# Designing a minibinder for a SAM-dependent methyltransferase from Actinomycetes

Target sequence: MDFDRPVALIMHAVLDFLPDHTNPYGIVSRLLEPLAPGSYLSLTHCTSDFAPEAWGAVIDTYERRGIQAQARTKTEVLRFFRGLELVDPGLVVAHRWRPEPASGPSLVTDTQVSMYAGLARRSAGRERAGMGA

Starting binder: SLEEKLKKIIEEYAKKIIDAYEKNDYEELKKLLKELSKKLEDNDFLMPASAAAASGGGNMIIIFVVQSKDGKIFLVIIDSDGNVTIMQVN

Every structure and every effect on binding described here comes from computation rather than experiment.

## Design 1

What do P48->K, A49->G and G56->K do to the starting binder? Predicted binding is far weaker, so the start remains the best design so far. Binder K48 still meets target F17 and I67, but G49 loses alanine's contact with F17, and the binder's first strand loses packing on target V7, L9 and V14. Removing proline and adding glycine may loosen the loop.

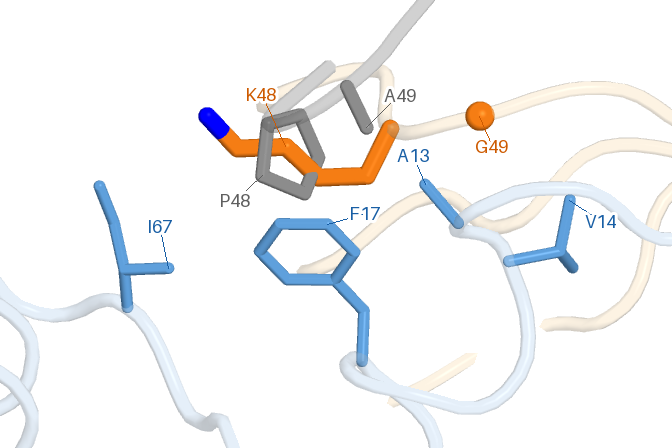
P48->K and A49->G near target A13, V14, F17 and I67, with old side chains gray, new ones orange and target residues blue. Dashes in these pictures mark polar contacts in a single prediction; some don't hold up in repeat predictions, and the text doesn't count them.

## Design 2

How does A53->P fare? It is predicted to bind better and becomes the best design so far. Binder A53 has no steady contact, while proline just brushes target H12, and binder N59 gains packing on target M1. With so little direct contact, proline probably helps by stiffening the loop.

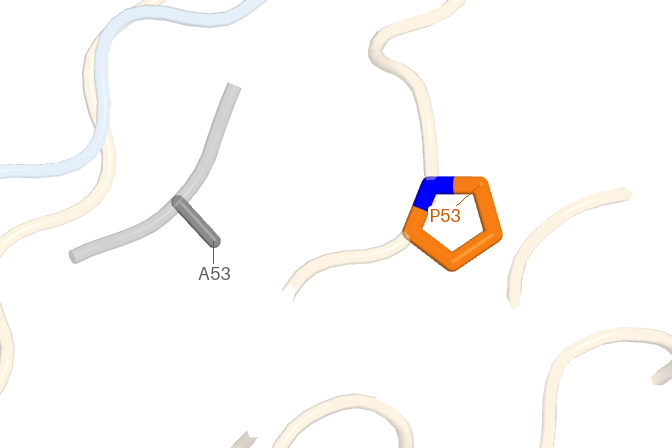
A53->P, with the old binder laid onto the new pose and no target residue close enough to draw.

## Design 3

What follows from P53->A, M60->L and V65->I? The design comes out behind in the prediction and is dropped. The pose shifts: binder A53 gains a backbone hydrogen bond to target I10, but binder N59 loses its own to target A8. Binder I65 keeps target V14 and L18 but gives up F17. Undoing the helpful proline plausibly contributes.

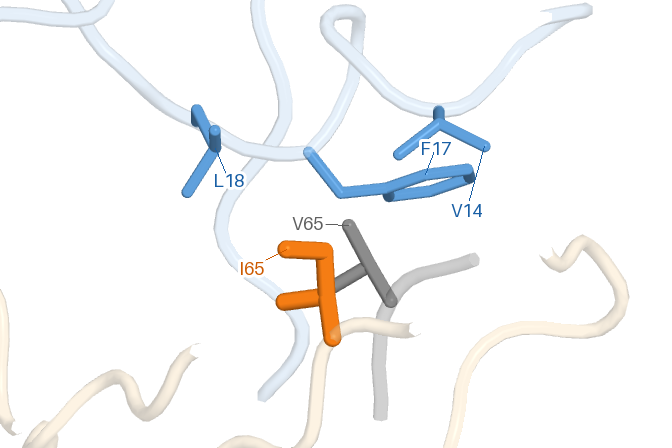
V65->I beside target V14, F17 and L18.

## Design 4

What happens with E3->K, P48->I and Q67->N? The design is predicted to bind far worse, with no reliable placement on the target, and is discarded. Previously, binder P48 rests on target F17 and I67, and binder Q67 hydrogen-bonds to the backbone of target F17 and Q68. Binder E3 makes no steady contact, so the other replacements are likelier causes.

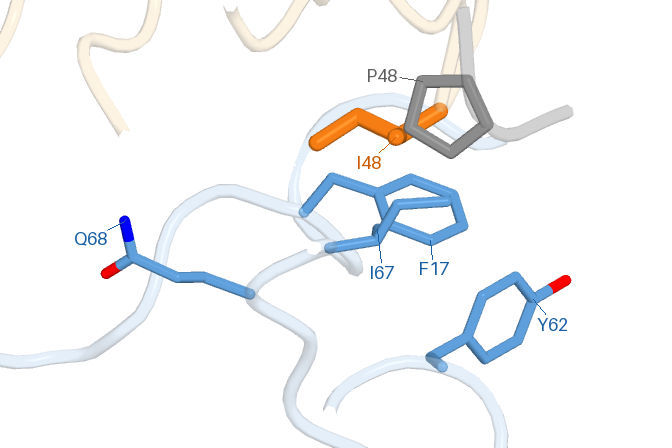
P48->I laid onto the earlier design's pose, near target F17, Y62, I67 and Q68.

## Design 5

How do A51->G, I61->M and G71->L compare with the best design so far? Predicted binding is about the same, so design 2 stays. Binder M61 loses target M1 but keeps packing on V7 and L9 and the backbone hydrogen bonds to A8 and I10. Either hydrophobic side chain seems to suit this strand pairing. Binder L71 loses glycine's backbone hydrogen bond to target Q68 without evident cost.

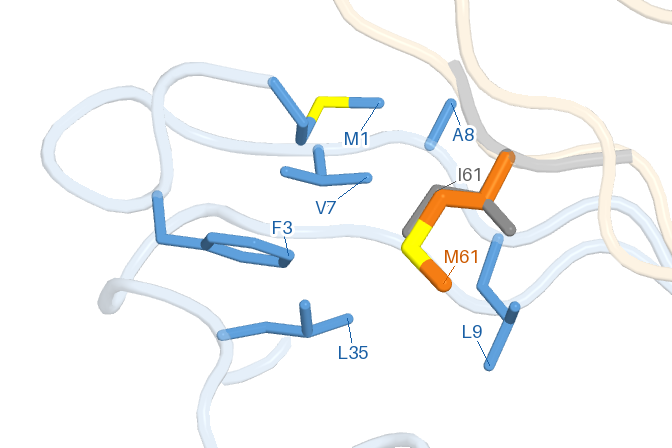
I61->M among target M1, F3, V7, A8, L9 and L35.

## Design 6

What comes of A49->L, I73->Y and D79->A? Predicted binding is weaker, and none is kept. Where binder I73 touches only target Q68, tyrosine also reaches L18, P19, H21 and T22. However, binder L49 loses target F17, and binder A79 only grazes target M1. These losses may outweigh the ring's broader contact.

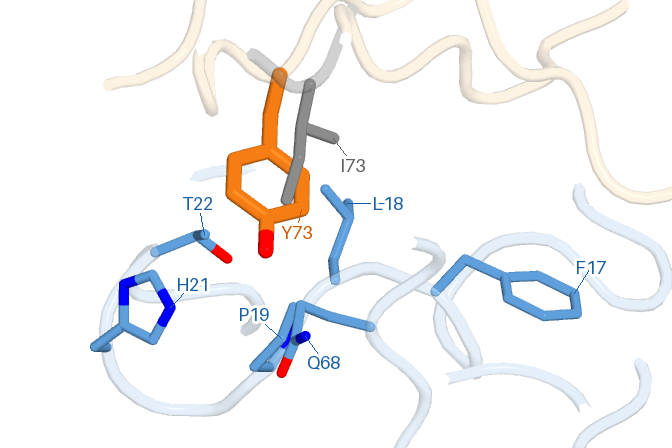
I73->Y with target F17, L18, P19, H21, T22 and Q68.

## Design 7

What does V65->P do on its own? The prediction barely moves, and design 2 stays. Binder P65 keeps valine's contacts with target V14 and F17 but not L18. Proline often disrupts strands, yet here its compact, nonpolar ring appears to serve as well as valine.

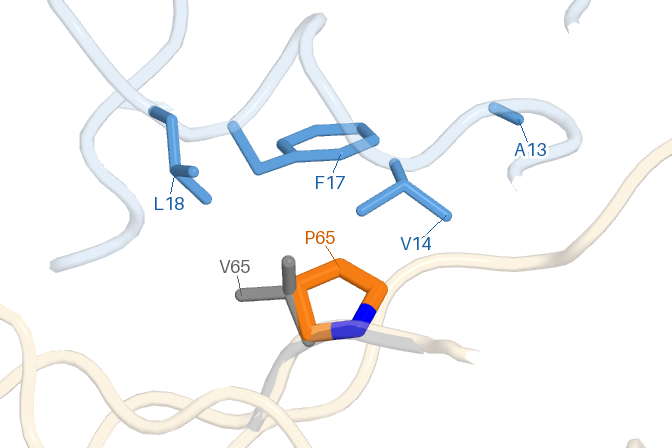
V65->P beside target A13, V14, F17 and L18.

## Design 8

What is the effect of N59->I, I73->Q and I77->V? The design falls far behind in the prediction and is set aside. Binder N59 hydrogen-bonds to the backbone of target D2 and P6, which isoleucine's side chain cannot do. Binder Q73 trades packing on target Q68 for a hydrogen bond to the F17 backbone, while binder Q67 loses that bond and its packing on target I67 and Q68. Either end of the interface could be responsible.

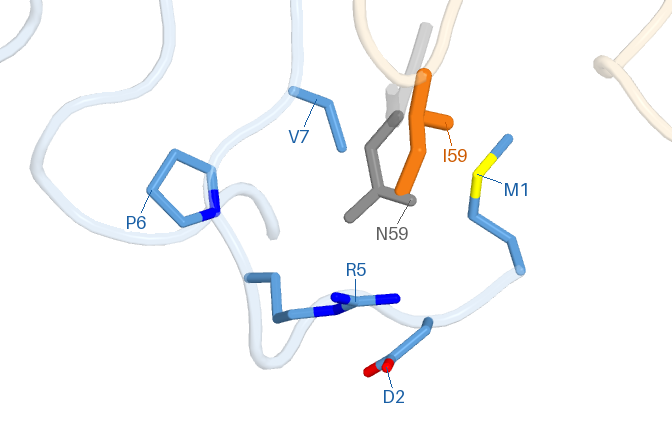
N59->I near target M1, D2, R5, P6 and V7.

## Design 9

How does M60->L fare alone? Predicted binding is essentially unchanged, so design 2 remains. Binder M60 skims target M1, V7 and A8, and leucine skims A8 and I10, so neither packs firmly. This suggests that design 3 suffers from its other replacements or their combination.

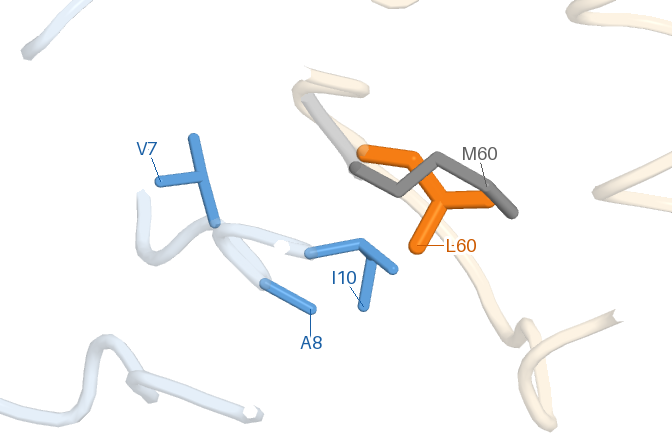
M60->L beside target V7, A8 and I10.

## Design 10

What about I62->L, I73->G and L75->Y? The design is predicted to bind far worse, without a dependable pose, and is dropped. Beforehand, binder I62, I73 and L75 lie against target I10, Q68 and L18, respectively. Glycine removes a side chain and favors strands poorly, while tyrosine may crowd leucine's space, but neither effect is isolated.

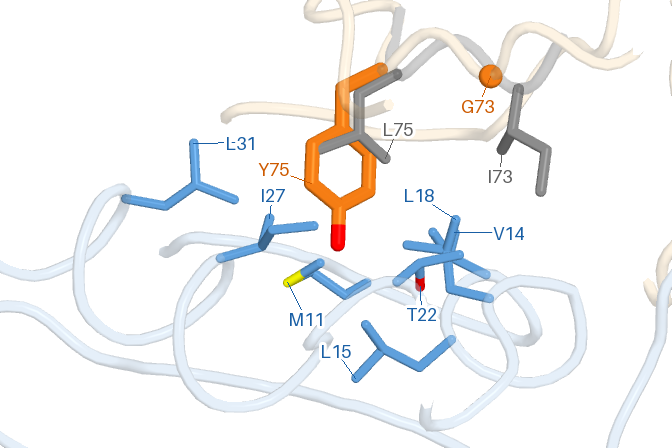
L75->Y and I73->G with target M11, V14, L15, L18, T22, I27 and L31.

## Design 11

Where do P48->R, I63->G and V65->L lead? Predicted binding is much weaker, no trustworthy pose emerges, and design 2 stays. Binder I63 normally covers target L9, M11 and V14 and pairs with the I10 backbone. Glycine would strip that hydrophobic cover and could loosen the strand. The binder also loses P48, as in designs 1 and 4.

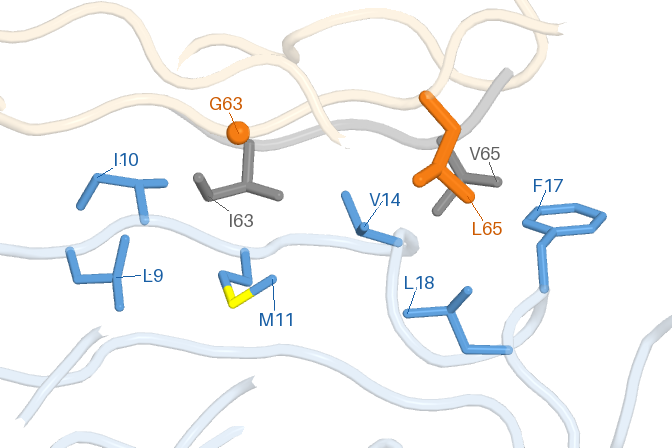
V65->L and I63->G with target L9, I10, M11, V14, F17 and L18.

## Design 12

What do I63->V, V65->P and D79->Y do together? The design comes out ahead in the prediction and becomes the best design so far. Binder V63 keeps the backbone bond to target I10 and packing on M11, though not L9 or V14. Binder Y79 reaches target F3 as well as M1, offering these nonpolar residues a ring in place of a charge. Since V65->P alone is neutral, the gain probably involves the other replacements.

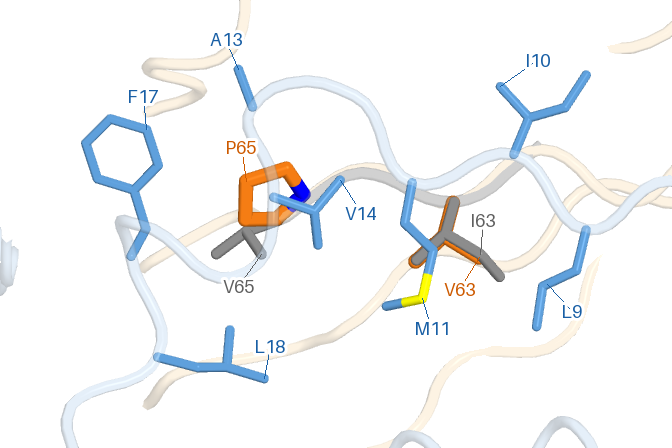
I63->V and V65->P with target L9, I10, M11, A13, V14, F17 and L18.

## Design 13

How do A52->G, I61->M and P65->V fare? They come out about level in the prediction, so design 12 stays. Binder G52 loosens contact with target H12, binder M61 adds target V7, and binder V65 regains target L18. Meanwhile, binder L75 loses L18 and binder Y79 loses target F3, so gains and losses may cancel.

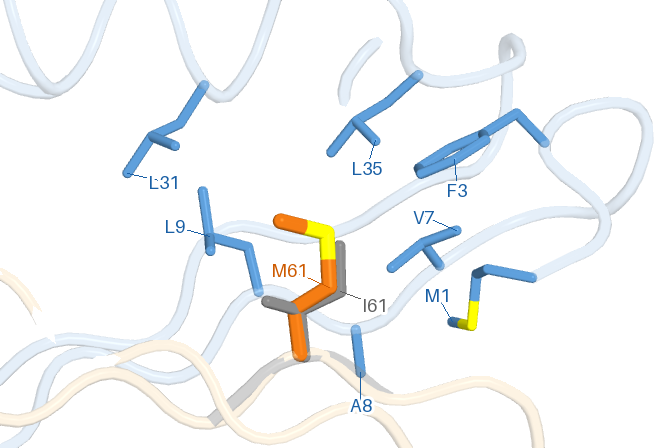
I61->M among target M1, F3, V7, A8, L9, L31 and L35.

## Design 14

What results from P53->S, I62->M and V89->M? The design is predicted to bind worse and is not kept. Binder M62 and M89 touch the same target residues as before, I10 for the first and T22 and I27 for the second. Binder S53 loses proline's light touch on target H12, and neighboring A54 loses target I10, again suggesting that proline helps shape this loop.

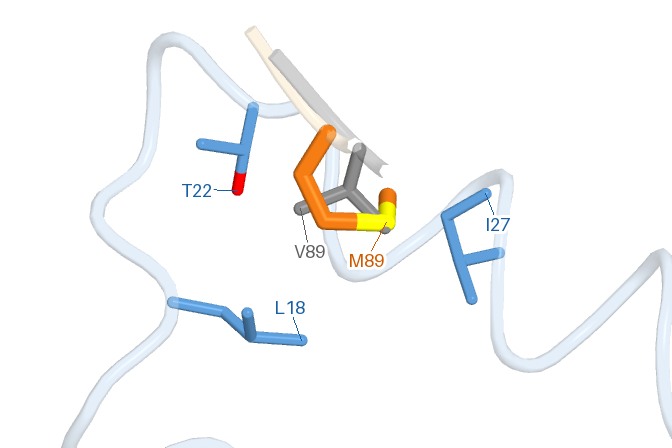
V89->M beside target L18, T22 and I27.

## Design 15

What happens with Y21->I, M60->F and D70->S? Predicted binding is stronger, making this the best design so far. Binder M60 packs on target I10, whereas phenylalanine's broad ring covers both A8 and I10. Binder positions 21 and 70 have no steady contact before or after, so the ring is the likeliest contributor, though it is not tested alone.

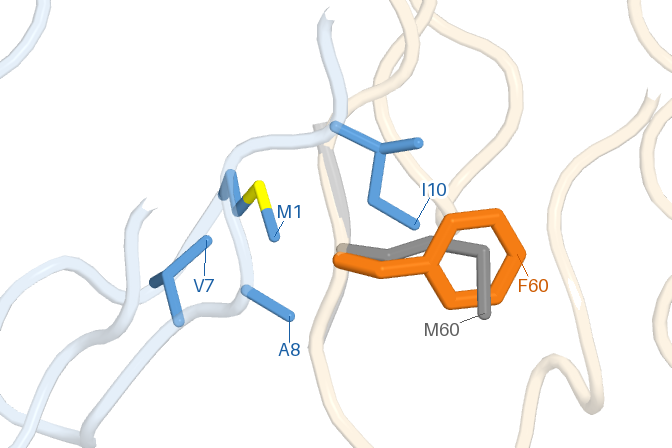
M60->F beside target M1, V7, A8 and I10.

## Design 16

What do P65->D, Q67->L and S80->V change? Predicted binding is much the same, and design 15 stays. Binder D65 still lies against target V14 and F17, and the contacts do not explain why its charge is tolerated. Binder L67 keeps target I67 but loses glutamine's packing and hydrogen bond at target Q68, which therefore seem dispensable here.

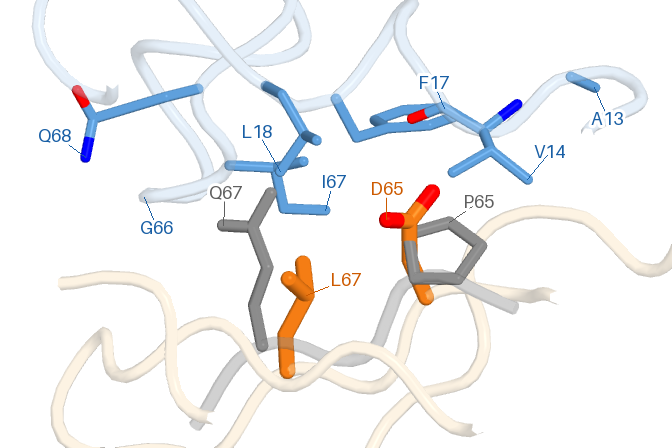
P65->D and Q67->L with target A13, V14, F17, L18, G66, I67 and Q68.

## Design 17

How do L46->F, F64->V and Y79->H compare? The design comes out roughly even in the prediction and is not adopted. Binder F46 packs on target I67 as leucine does, while V64 loses only a faint contact with target V14. Binder H79 keeps target M1 but not F3, suggesting that reaching F3 is optional.

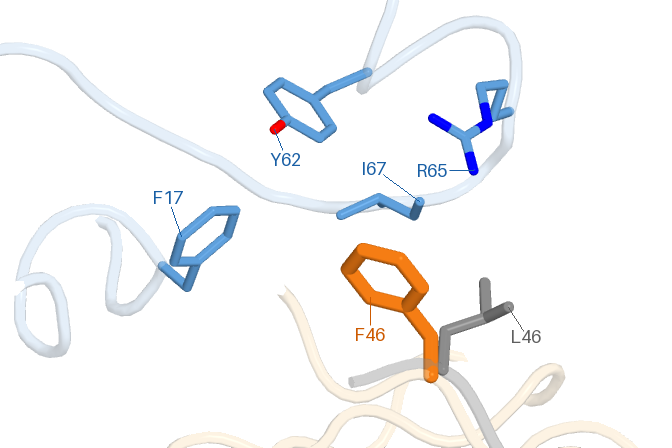
L46->F near target F17, Y62, R65 and I67.

## The final design

Design 15 is the best overall and is predicted to bind far better than the start, with a confidently modelled interface. It carries Y21->I, A53->P, M60->F, I63->V, V65->P, D70->S and D79->Y.

Final binder: SLEEKLKKIIEEYAKKIIDAIEKNDYEELKKLLKELSKKLEDNDFLMPASAAPASGGGNFIIVFPVQSKSGKIFLVIIYSDGNVTIMQVN

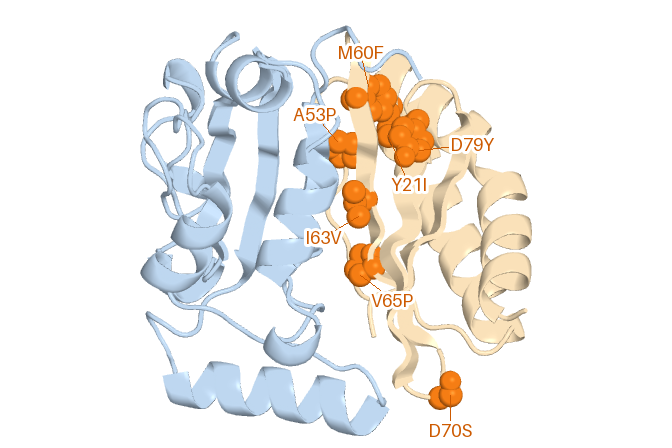
The whole final complex, with the target pale blue, the binder pale orange and side chains that differ from the start as orange spheres.

## What this target wants from a binder

The predictions favor a binder strand, positions 59 to 63, that pairs with the backbone of target A8 and I10 and covers the nearby hydrophobic residues. They favor polar N59 to hydrogen-bond with the target's N-terminal backbone, phenylalanine at 60, isoleucine or methionine at 61, and valine or isoleucine at 63. Binder position 65, over target V14 and F17, accepts valine, proline and even aspartate.

Around this strand, the favored binder has proline at 48 against target F17 and I67, alanine at 49 and proline at 53. Tyrosine or histidine at 79 meets target M1, and glutamine or leucine at 67 meets target I67. Nonpolar binder I73, L75 and V89 cover target Q68, L18, T22 and I27.

The predictions argue against glycine at binder positions 63 and 73 and against replacing P48, A49, P53, N59 or I73. Apart from the benefit of P53, this advice rests on replacements made in groups, so individual effects remain uncertain.